The chemical problem at this site was to cover a small greasy patch without offending the charges around it. The target, an AAA+ lid domain-containing protein from a Candidatus Lokiarchaeota archaeon, presented leucine and isoleucine side chains on its helices, ringed by lysines and carboxylates and flanked by charged loops. The binder was an antibody Fv. All structures and binding effects described here were predicted by computation, and none was measured.

Target sequence: MIDFPIPEEEARKSIFKIHTRTLNIEGELNIKKLVELTEGATGADIKAICTEAGMFAIRKEARRIVKDDFIEAVNKVMNKMKDKALQSRMYT

Starting antibody: VH: EVQLVESGGGLVQPGGSLRLSCAASGFKFSRYSFNWVRQAPGKGLEWVSYISGHRDRIYYADSVKGRFTISRDNAKNSLYLQMNSLRAEDTAVYYCARLIDPLTEPPEEEHWGQGTLVTVSS VL: DIQLTQSPSSLSASVGDRVTITCQASQDLIRFFNWYQQKPGKAPKLLIYDTSNLNTGVPSRFSGSGSGTDFTFTISSLQPEDIATYYCQQDYLFKSITFGGGTKVEIK

Folding the sequences together gives this model.
Amino acid sequence: MIDFPIPEEEARKSIFKIHTRTLNIEGELNIKKLVELTEGATGADIKAICTEAGMFAIRKEARRIVKDDFIEAVNKVMNKMKDKALQSRMYT
Amino acid sequence: EVQLVESGGGLVQPGGSLRLSCAASGFKFSRYSFNWVRQAPGKGLEWVSYISGHRDRIYYADSVKGRFTISRDNAKNSLYLQMNSLRAEDTAVYYCARLIDPLTEPPEEEHWGQGTLVTVSS
Amino acid sequence: DIQLTQSPSSLSASVGDRVTITCQASQDLIRFFNWYQQKPGKAPKLLIYDTSNLNTGVPSRFSGSGSGTDFTFTISSLQPEDIATYYCQQDYLFKSITFGGGTKVEIK
């Protein structure tokens, strides 16, 4: 059993806390669930997710960020990450 | 203890209007999103509408868009559904519900009212 | 939107039997998937949320699994009080929640 998942998970949790602290979010965010949804994400990816969640709310002319904004942001960033990995594999 | 109590159901003619209410108690109402879910007699569950705690997100099922309006009064701990241009296919038991949100900490206990019957018939 | 195809529409089983209900989604839901029980004349009751998490107070004979588009609900040992209709439900985005058609479970 590898010990790396525990430190990486705690690191992602801390990064989410930092970047969500200034966001106007509806309710109290389940950081543990966001960490589960973002396995493999870097700190830059997590920052991008939090930024994109805010932008989705702004595009909807909302003052608060809700679940749908975060899910759309996770999808956008994580799919972009998948697309880059696929493009890399196609190039030798 | 969490309670959700619907009222305002009844018999109405096609094209008519009806306003449903849901009185909430036992929790901080403004903290939670709410939904209306309906069930036609002998049929399955159909989601109708959603409203966020601070009212800045409101969603409707396509089947009711333009005819139904969800609202809430956080000072009165009450949720409402204004139903206009009613059709026979709107006949159902209507539930107000606080559905689970996996992105909220702690994960929310869900709660449903007992429902109120709306019958649209000539 | 997201369609849920729930199977079977009804079933009969004996007390103690293992019961399996499936639900297939028209798109990838990741894990945003729930299972409800509804007894006649009552509001639905959440049993399983987020694919596999048991809701508070739900007996351990109930379980859920799956991911993506294919989800399974299991009762490991059917009890008389489990006579009900069961619904799958997706909440991938709150702007478009849908339920499966339901599975009526009866005792032989």
């Amino acid at each position: 059993m590898i010990d790396f998942p525990i430190p990486e998970e705690e690191a992602r949790k801390s990064i989410f806390k930092i970047h969500t602290r200034t966001l106007n979010i509806e309710g109290e965010l389940n950081i543990k669930k966001l960490v589960e949804l973002t396995e493999g994400a870097t700190g830059a990816d997590i920052k991008a997710i939090c930024t994109e969640a805010g932008m989705f709310a702004i595009r909807k002319e909302a003052r608060r960020i809700v679940k749908d904004d975060f899910i759309e942001a996770v999808n956008k960033v994580m799919n972009k990450m998948k697309d880059k990995a696929l493009q890399s594999r196609m190039y030798t | 203890e969490v309670q959700l109590v619907e009222s305002g159901g009844g018999l109405v003619q096609p094209g008519g209007s009806l306003r449903l209410s849901c009185a909430a108690s036992g929790f901080k109402f403004s903290r939670y999103s709410f939904n209306w879910v309906r069930q036609a007699p002998g049929k399955g569950l159909e989601w109708v509408s959603y409203i966020s705690g601070h009212r800045d997100r409101i969603y409707y099922a396509d089947s009711v868009k333009g005819r139904f309006t969800i609202s809430r009064d956080n000072a009165k701990n009450s949720l409402y559904l204004q139903m206009n241009s009613l059709r026979a296919e709107d006949t159902a038991v209507y539930y107000c519900a606080r559905l689970i949100d996996p992105l909220t900490e702690p994960p929310e206990e869900e709660h449903w009212g007992q429902g109120t019957l709306v019958t649209v018939s000539s | 939107d997201i369609q849920l195809t729930q199977s079977p529409s009804s079933l009969s089983a004996s007390v103690g039997d293992r019961v399996t209900i499936t639900c297939q989604a028209s798109q990838d839901l990741i894990r945003f998937f729930n299972w409800y029980q509804q007894k006649p004349g009552k509001a639905p009751k959440l049993l399983i949320y987020d694919t596999s998490n048991l809701n508070t107070g739900v007996p351990s004979r109930f379980s859920g699994s799956g991911s993506g588009t294919d989800f399974t609900f299991t009762i490991s040992s059917l009890q008389p009080e489990d006579i009900a209709t069961y619904y799958c439900q997706q909440d991938y985005l709150f702007k478009s929640i849908t339920f499966g058609g339901g599975t009526k479970v009866e005792i032989k």

Numbering runs sequentially along each chain, and residues given without a chain label belong to the target. At the outset, heavy-chain L103 lay against K33, L34, K67 and I71, with light-chain F32 nearby on L37. CDR-H2 faced E26 and R64, while CDR-L3 ran along K67, D68 and I71. Each mutant was compared with its parent, the best design up to that point.

The combination of heavy-chain L103S with light-chain F32L and L93F was predicted to bind far worse. The mutant could not be placed reliably on the target, so its contacts were unknown. Heavy-chain L103 and light-chain F32 had together covered L34, L37 and I71, and shrinking both plausibly stripped away much of the hydrophobic contact.

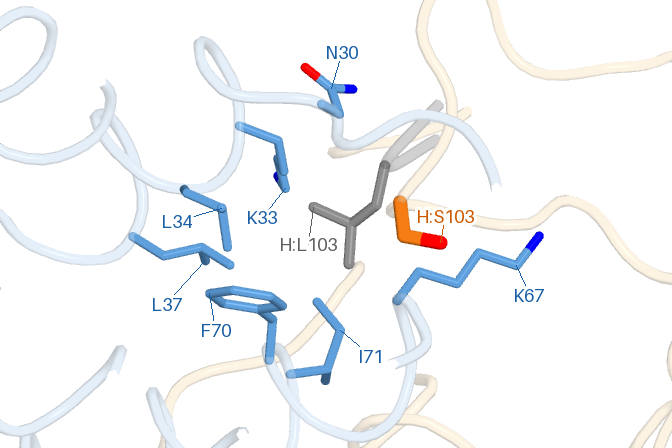
Heavy-chain L103S is shown near target K33, L34, K67 and I71, with the old side chain gray, the new one orange and target residues blue. These views use one predicted model apiece and draw its polar contacts as dashes; some don't hold up in repeat predictions, and the text doesn't count them.

Heavy-chain D56L with light-chain D50N and L93R also sharply reduced predicted binding, again leaving no trustworthy structure. In the parent, heavy-chain D56 had hydrogen-bonded to the R64 backbone, light-chain D50 had formed a salt bridge with K33, and light-chain L93 had touched D68 and I71. Both aspartates sat near target glutamates, but any relief from that repulsion apparently failed to cover the losses.

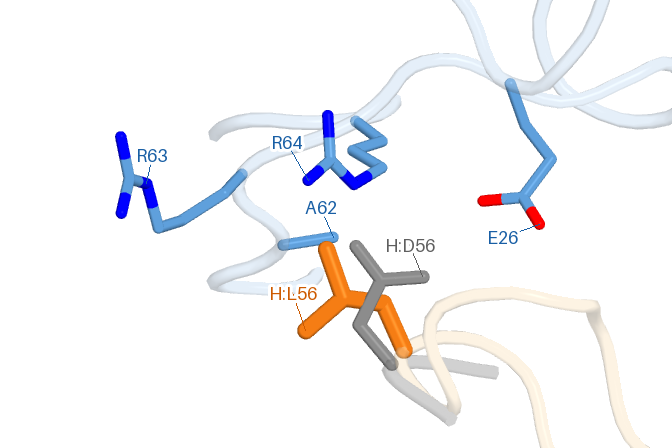
Heavy-chain D56L, laid onto the parent's pose, is shown near target E26, A62, R63 and R64.

With heavy-chain H54W alone, computed binding went down. The histidine had hydrogen-bonded to E26 through both backbone and side chain. Tryptophan still rested against E26 and R64 but made neither bond, and neighboring heavy-chain D56 lost its packing against R64. Bulk seemed a poor substitute for polar contact here.

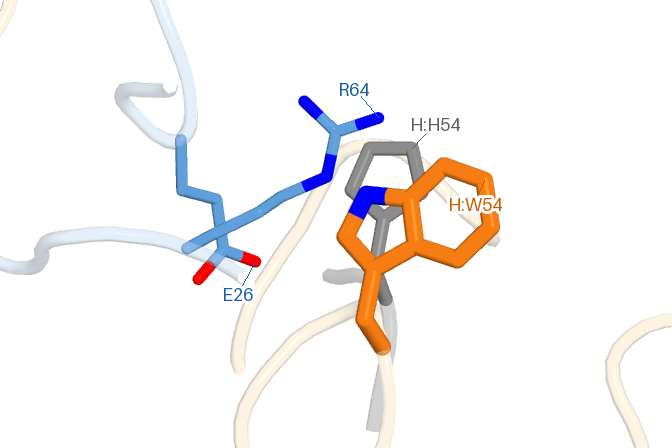
Heavy-chain H54W is shown with target E26 and R64.

Heavy-chain G53R was predicted to boost binding. Arginine kept the backbone hydrogen bond that glycine had made to E26 and added side-chain contact with that residue. A positive charge may also have suited a spot where heavy-chain D56 approached the glutamate, although no salt bridge appeared. This mutant became the parent.

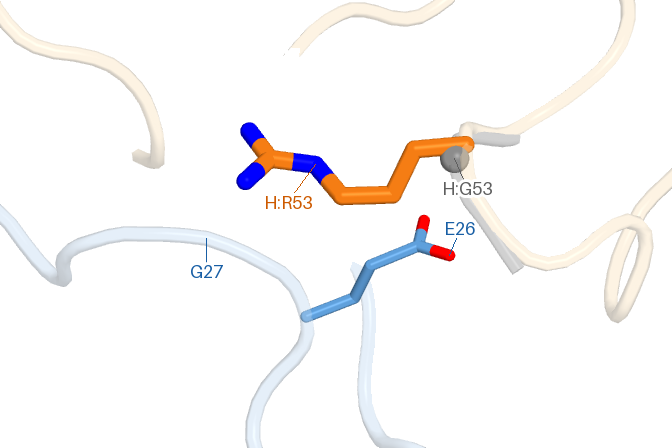
Heavy-chain G53R is shown beside target E26 and G27.

Light-chain L93R, this time by itself, weakened the modelled interaction. In the current parent the leucine touched D68, I71 and E72. Arginine kept only the first two contacts and formed no salt bridge with either acid, so it probably brought a charge against I71 without compensation. Hydrogen bonds gained by the heavy chain did not rescue it, and the leucine stayed.

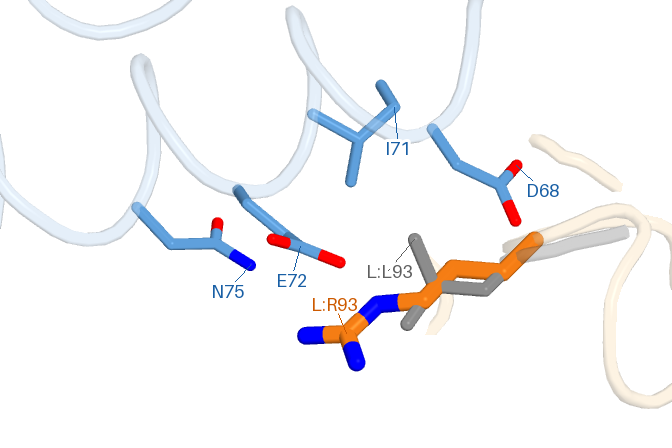
Light-chain L93R is shown near target D68, I71, E72 and N75.

Predicted binding improved with heavy-chain E105S plus light-chain D91E and F94S. Light-chain D91 had offered K67 only a backbone hydrogen bond, whereas the longer glutamate formed a salt bridge, albeit close to D68. Light-chain S94 gave up the phenylalanine's contact with K67 but added a side-chain hydrogen bond to D68. Heavy-chain S105 made a backbone hydrogen bond with E28, which the glutamate had only grazed in this parent. Better polar pairing likely outweighed two hydrogen bonds lost in CDR-H2, though no single mutation could be credited. All three were carried forward.

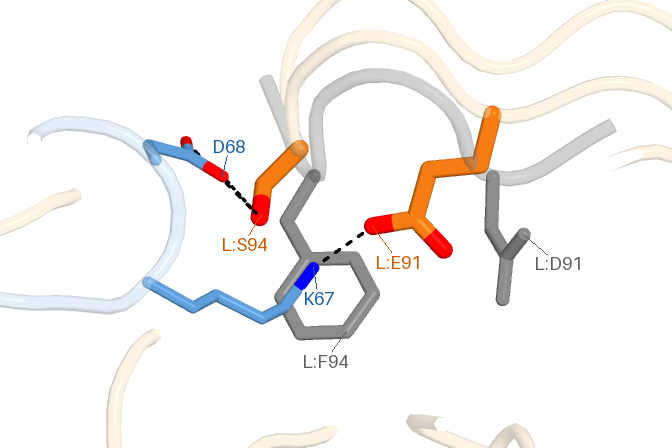
Light-chain F94S and D91E are shown with target K67 and D68.

The modelled interaction got stronger when heavy-chain P102T was combined with light-chain I30Y and L93F. The threonine kept the backbone bond to N30 and added contact with K33. The tyrosine stayed on L37, exchanging the isoleucine's contacts with V74, N75 and M78 for a backbone hydrogen bond to K33. The phenylalanine covered the same three residues as the leucine had. CDR-H3 also adjusted: heavy-chain L103 reached L29, and heavy-chain T104 took over the E28 backbone bond from heavy-chain S105. The gain belonged to the set, which became the new parent.

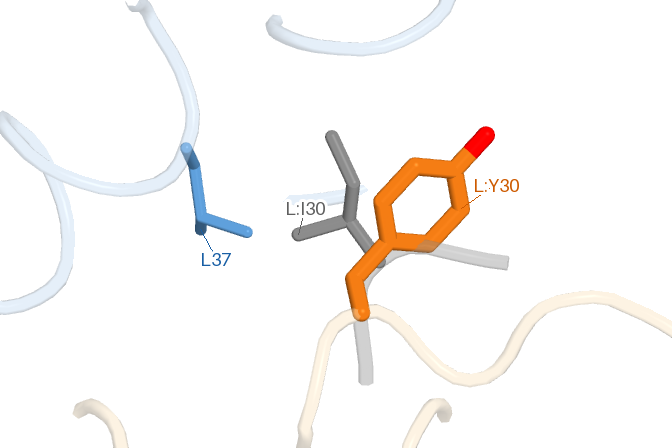
Light-chain I30Y is shown near target L37, with the old binder laid onto the new pose.

Heavy-chain H54V with light-chain E91D and F93H was predicted to diminish binding greatly. Valine made no stable contact where histidine had bonded to E26 and R64, and the shorter aspartate lost the K67 salt bridge. Heavy-chain D56 also lost a salt bridge it had by then formed with R64. Light-chain H93 added a hydrogen bond to E72, but the losses at two separate sites seemed to dominate.

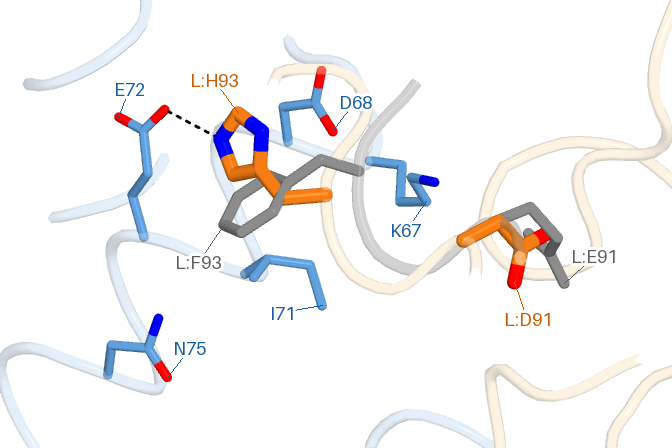
Light-chain F93H and E91D are shown near target K67, D68, I71 and E72.

For heavy-chain H54S with light-chain Y92L and F93L, predicted binding was essentially unchanged. Serine left R64 but hydrogen-bonded to E26 through backbone and side chain. Both leucines stayed on I71, giving up a hydrogen bond to N75 and contact with E72, respectively. The salt bridge from heavy-chain D56 to R64 vanished, while one from light-chain K95 to E72 appeared. These exchanges may have roughly cancelled, and the parent was kept.

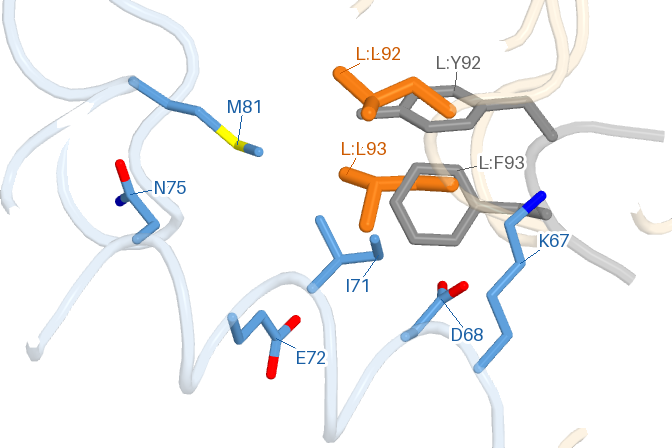
Light-chain F93L and Y92L are shown near target D68, I71, E72 and N75.

Computed binding fell steeply with heavy-chain Y59N and T104I plus light-chain Y30L. Heavy-chain position 59 had little contact to lose, but the isoleucine no longer made the threonine's backbone bond to E28 or its contact with K67. Light-chain L30 moved from L37 to V74 and N75, and light-chain F32 lost both L37 and K67. Uncovering L37 was a plausible part of the cost.

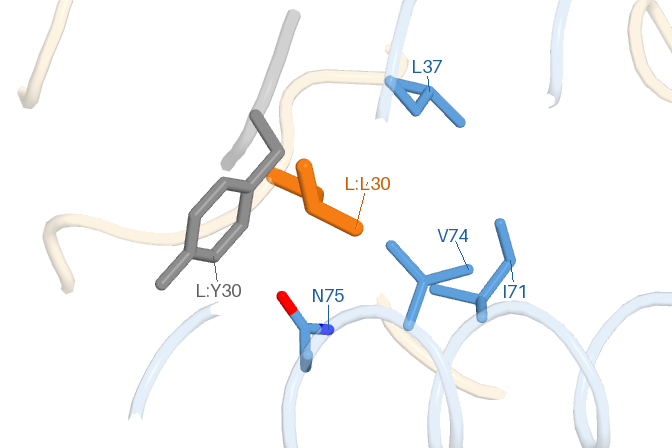
Light-chain Y30L is shown near target L37, V74 and N75, with the old binder laid onto the new pose.

A mutant carrying heavy-chain S52E and L103T with light-chain Y30F was predicted to bind much worse. The glutamate put a negative charge next to E26. Threonine held the N30 backbone bond and the K67 contact but lost L29, K33, L34 and I71, suggesting that it was too short and polar to replace leucine. Light-chain F30 left K33 and L37 and merely brushed N75, although the missing hydroxyl could not be singled out as the cause.

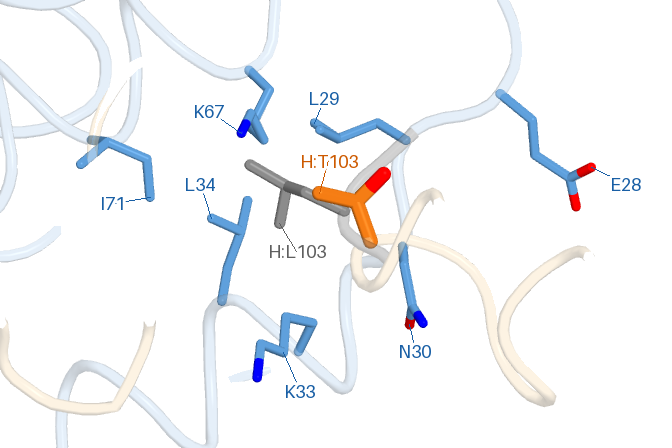
Heavy-chain L103T is shown among target L29, N30, K33, L34, K67 and I71.

Heavy-chain R53S and H54G together with light-chain E91D reduced predicted binding. Serine preserved the arginine's contacts with E26 and added a hydrogen bond, but glycine all but abandoned the histidine's grip on E26 and R64. Aspartate once more failed to bridge to K67, consistent with that position needing the extra methylene of glutamate.

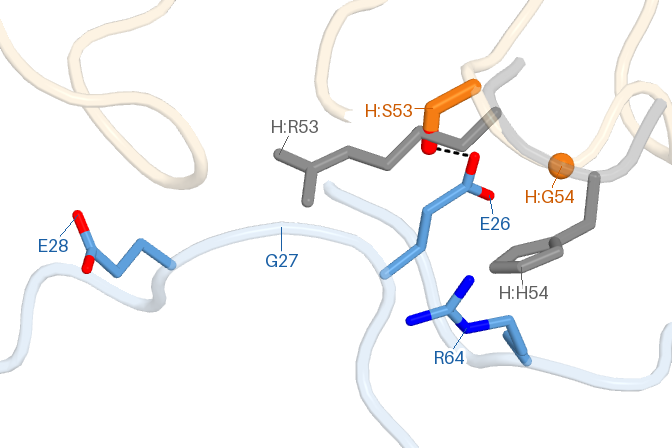
Heavy-chain R53S and H54G are shown near target E26 and R64.

The modelled interaction weakened with heavy-chain H54V and P106N plus light-chain F32W. Valine kept the backbone bond to E26 but could not hydrogen-bond to R64, and heavy-chain position 106 was peripheral before and after. Tryptophan touched the same residues as phenylalanine, yet heavy-chain L103 lost I71 and heavy-chain D101 lost its salt bridge to K67. The larger ring may have crowded CDR-H3.

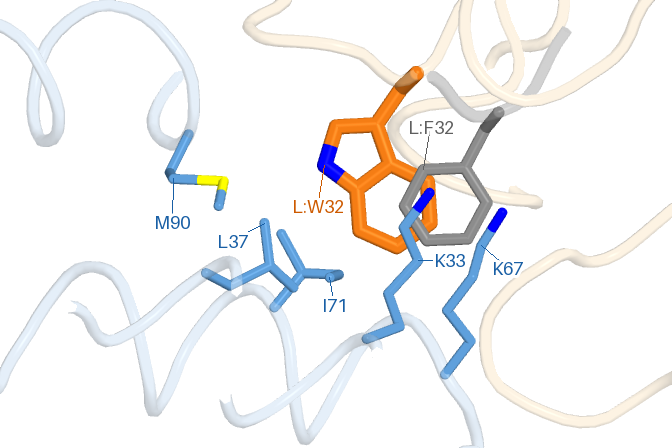
Light-chain F32W is shown with target K33, L37, K67 and I71.

Heavy-chain H54Y and T104I with light-chain F93Y were predicted to diminish binding. Heavy-chain Y54 retained the histidine's contacts except its hydrogen bond to R64, and the salt bridge from heavy-chain D56 to R64 disappeared. This time the isoleucine kept the E28 backbone bond and added contact with G27 and L29, while light-chain Y93 traded E72 for a hydrogen bond to N75. These modest changes did not clearly explain the decline.

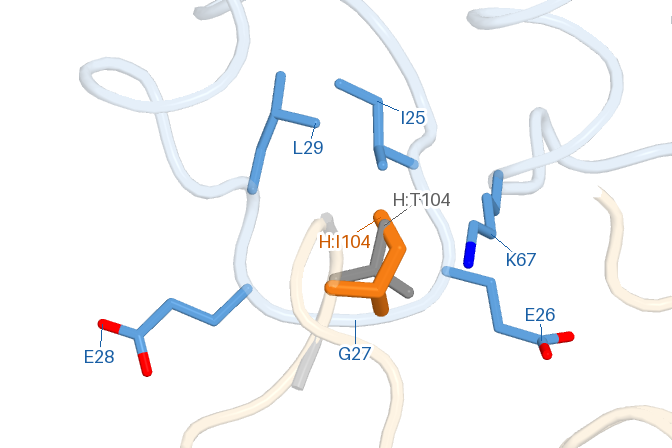
Heavy-chain T104I is shown near target G27, E28, L29 and K67.

With heavy-chain D101E and light-chain Y30S and F93V, computed binding went down markedly. The glutamate still touched K67 but lost the aspartate's salt bridge, so a longer acid was no general answer to this lysine. Neither small light-chain replacement kept a stable contact, probably leaving L37 and I71 less well covered.

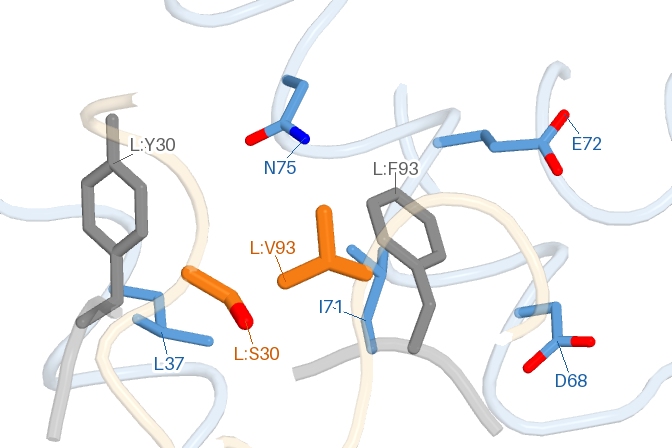
Light-chain F93V and Y30S are shown near target L37, D68, I71 and E72.

The best design overall therefore carried heavy-chain G53R, P102T and E105S with light-chain I30Y, D91E, L93F and F94S. It was predicted to bind far better than the starting antibody, and its interface was modelled with confidence.

Final antibody: VH: EVQLVESGGGLVQPGGSLRLSCAASGFKFSRYSFNWVRQAPGKGLEWVSYISRHRDRIYYADSVKGRFTISRDNAKNSLYLQMNSLRAEDTAVYYCARLIDTLTSPPEEEHWGQGTLVTVSS VL: DIQLTQSPSSLSASVGDRVTITCQASQDLYRFFNWYQQKPGKAPKLLIYDTSNLNTGVPSRFSGSGSGTDFTFTISSLQPEDIATYYCQQEYFSKSITFGGGTKVEIK

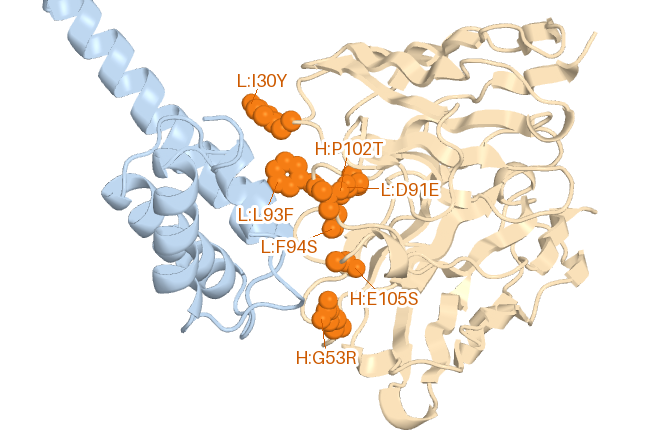
The final complex is shown with the target pale blue, the binder pale orange and the side chains that differ from the start as orange spheres.

Taken together, the predictions favored a hydrophobic center with a closely fitted polar rim, though most positions were changed only in combination. The center was carried by leucine at heavy-chain 103 and phenylalanine at light-chain 32, with tyrosine at light-chain 30 on L37 and phenylalanine or leucine at light-chain 93 on I71. K67 was best served by aspartate at heavy-chain 101 and glutamate at light-chain 91, and D68 by serine at light-chain 94. At E26, the models favored arginine over glycine at heavy-chain 53, and a compact hydrogen-bonding side chain, histidine or perhaps serine, at heavy-chain 54. CDR-H3 backbone bonds to E28 and N30 completed the interface. The predictions argued against shrinking the central side chains, putting arginine at light-chain 93, placing valine, glycine or a large aromatic at heavy-chain 54, and adding another acid beside E26.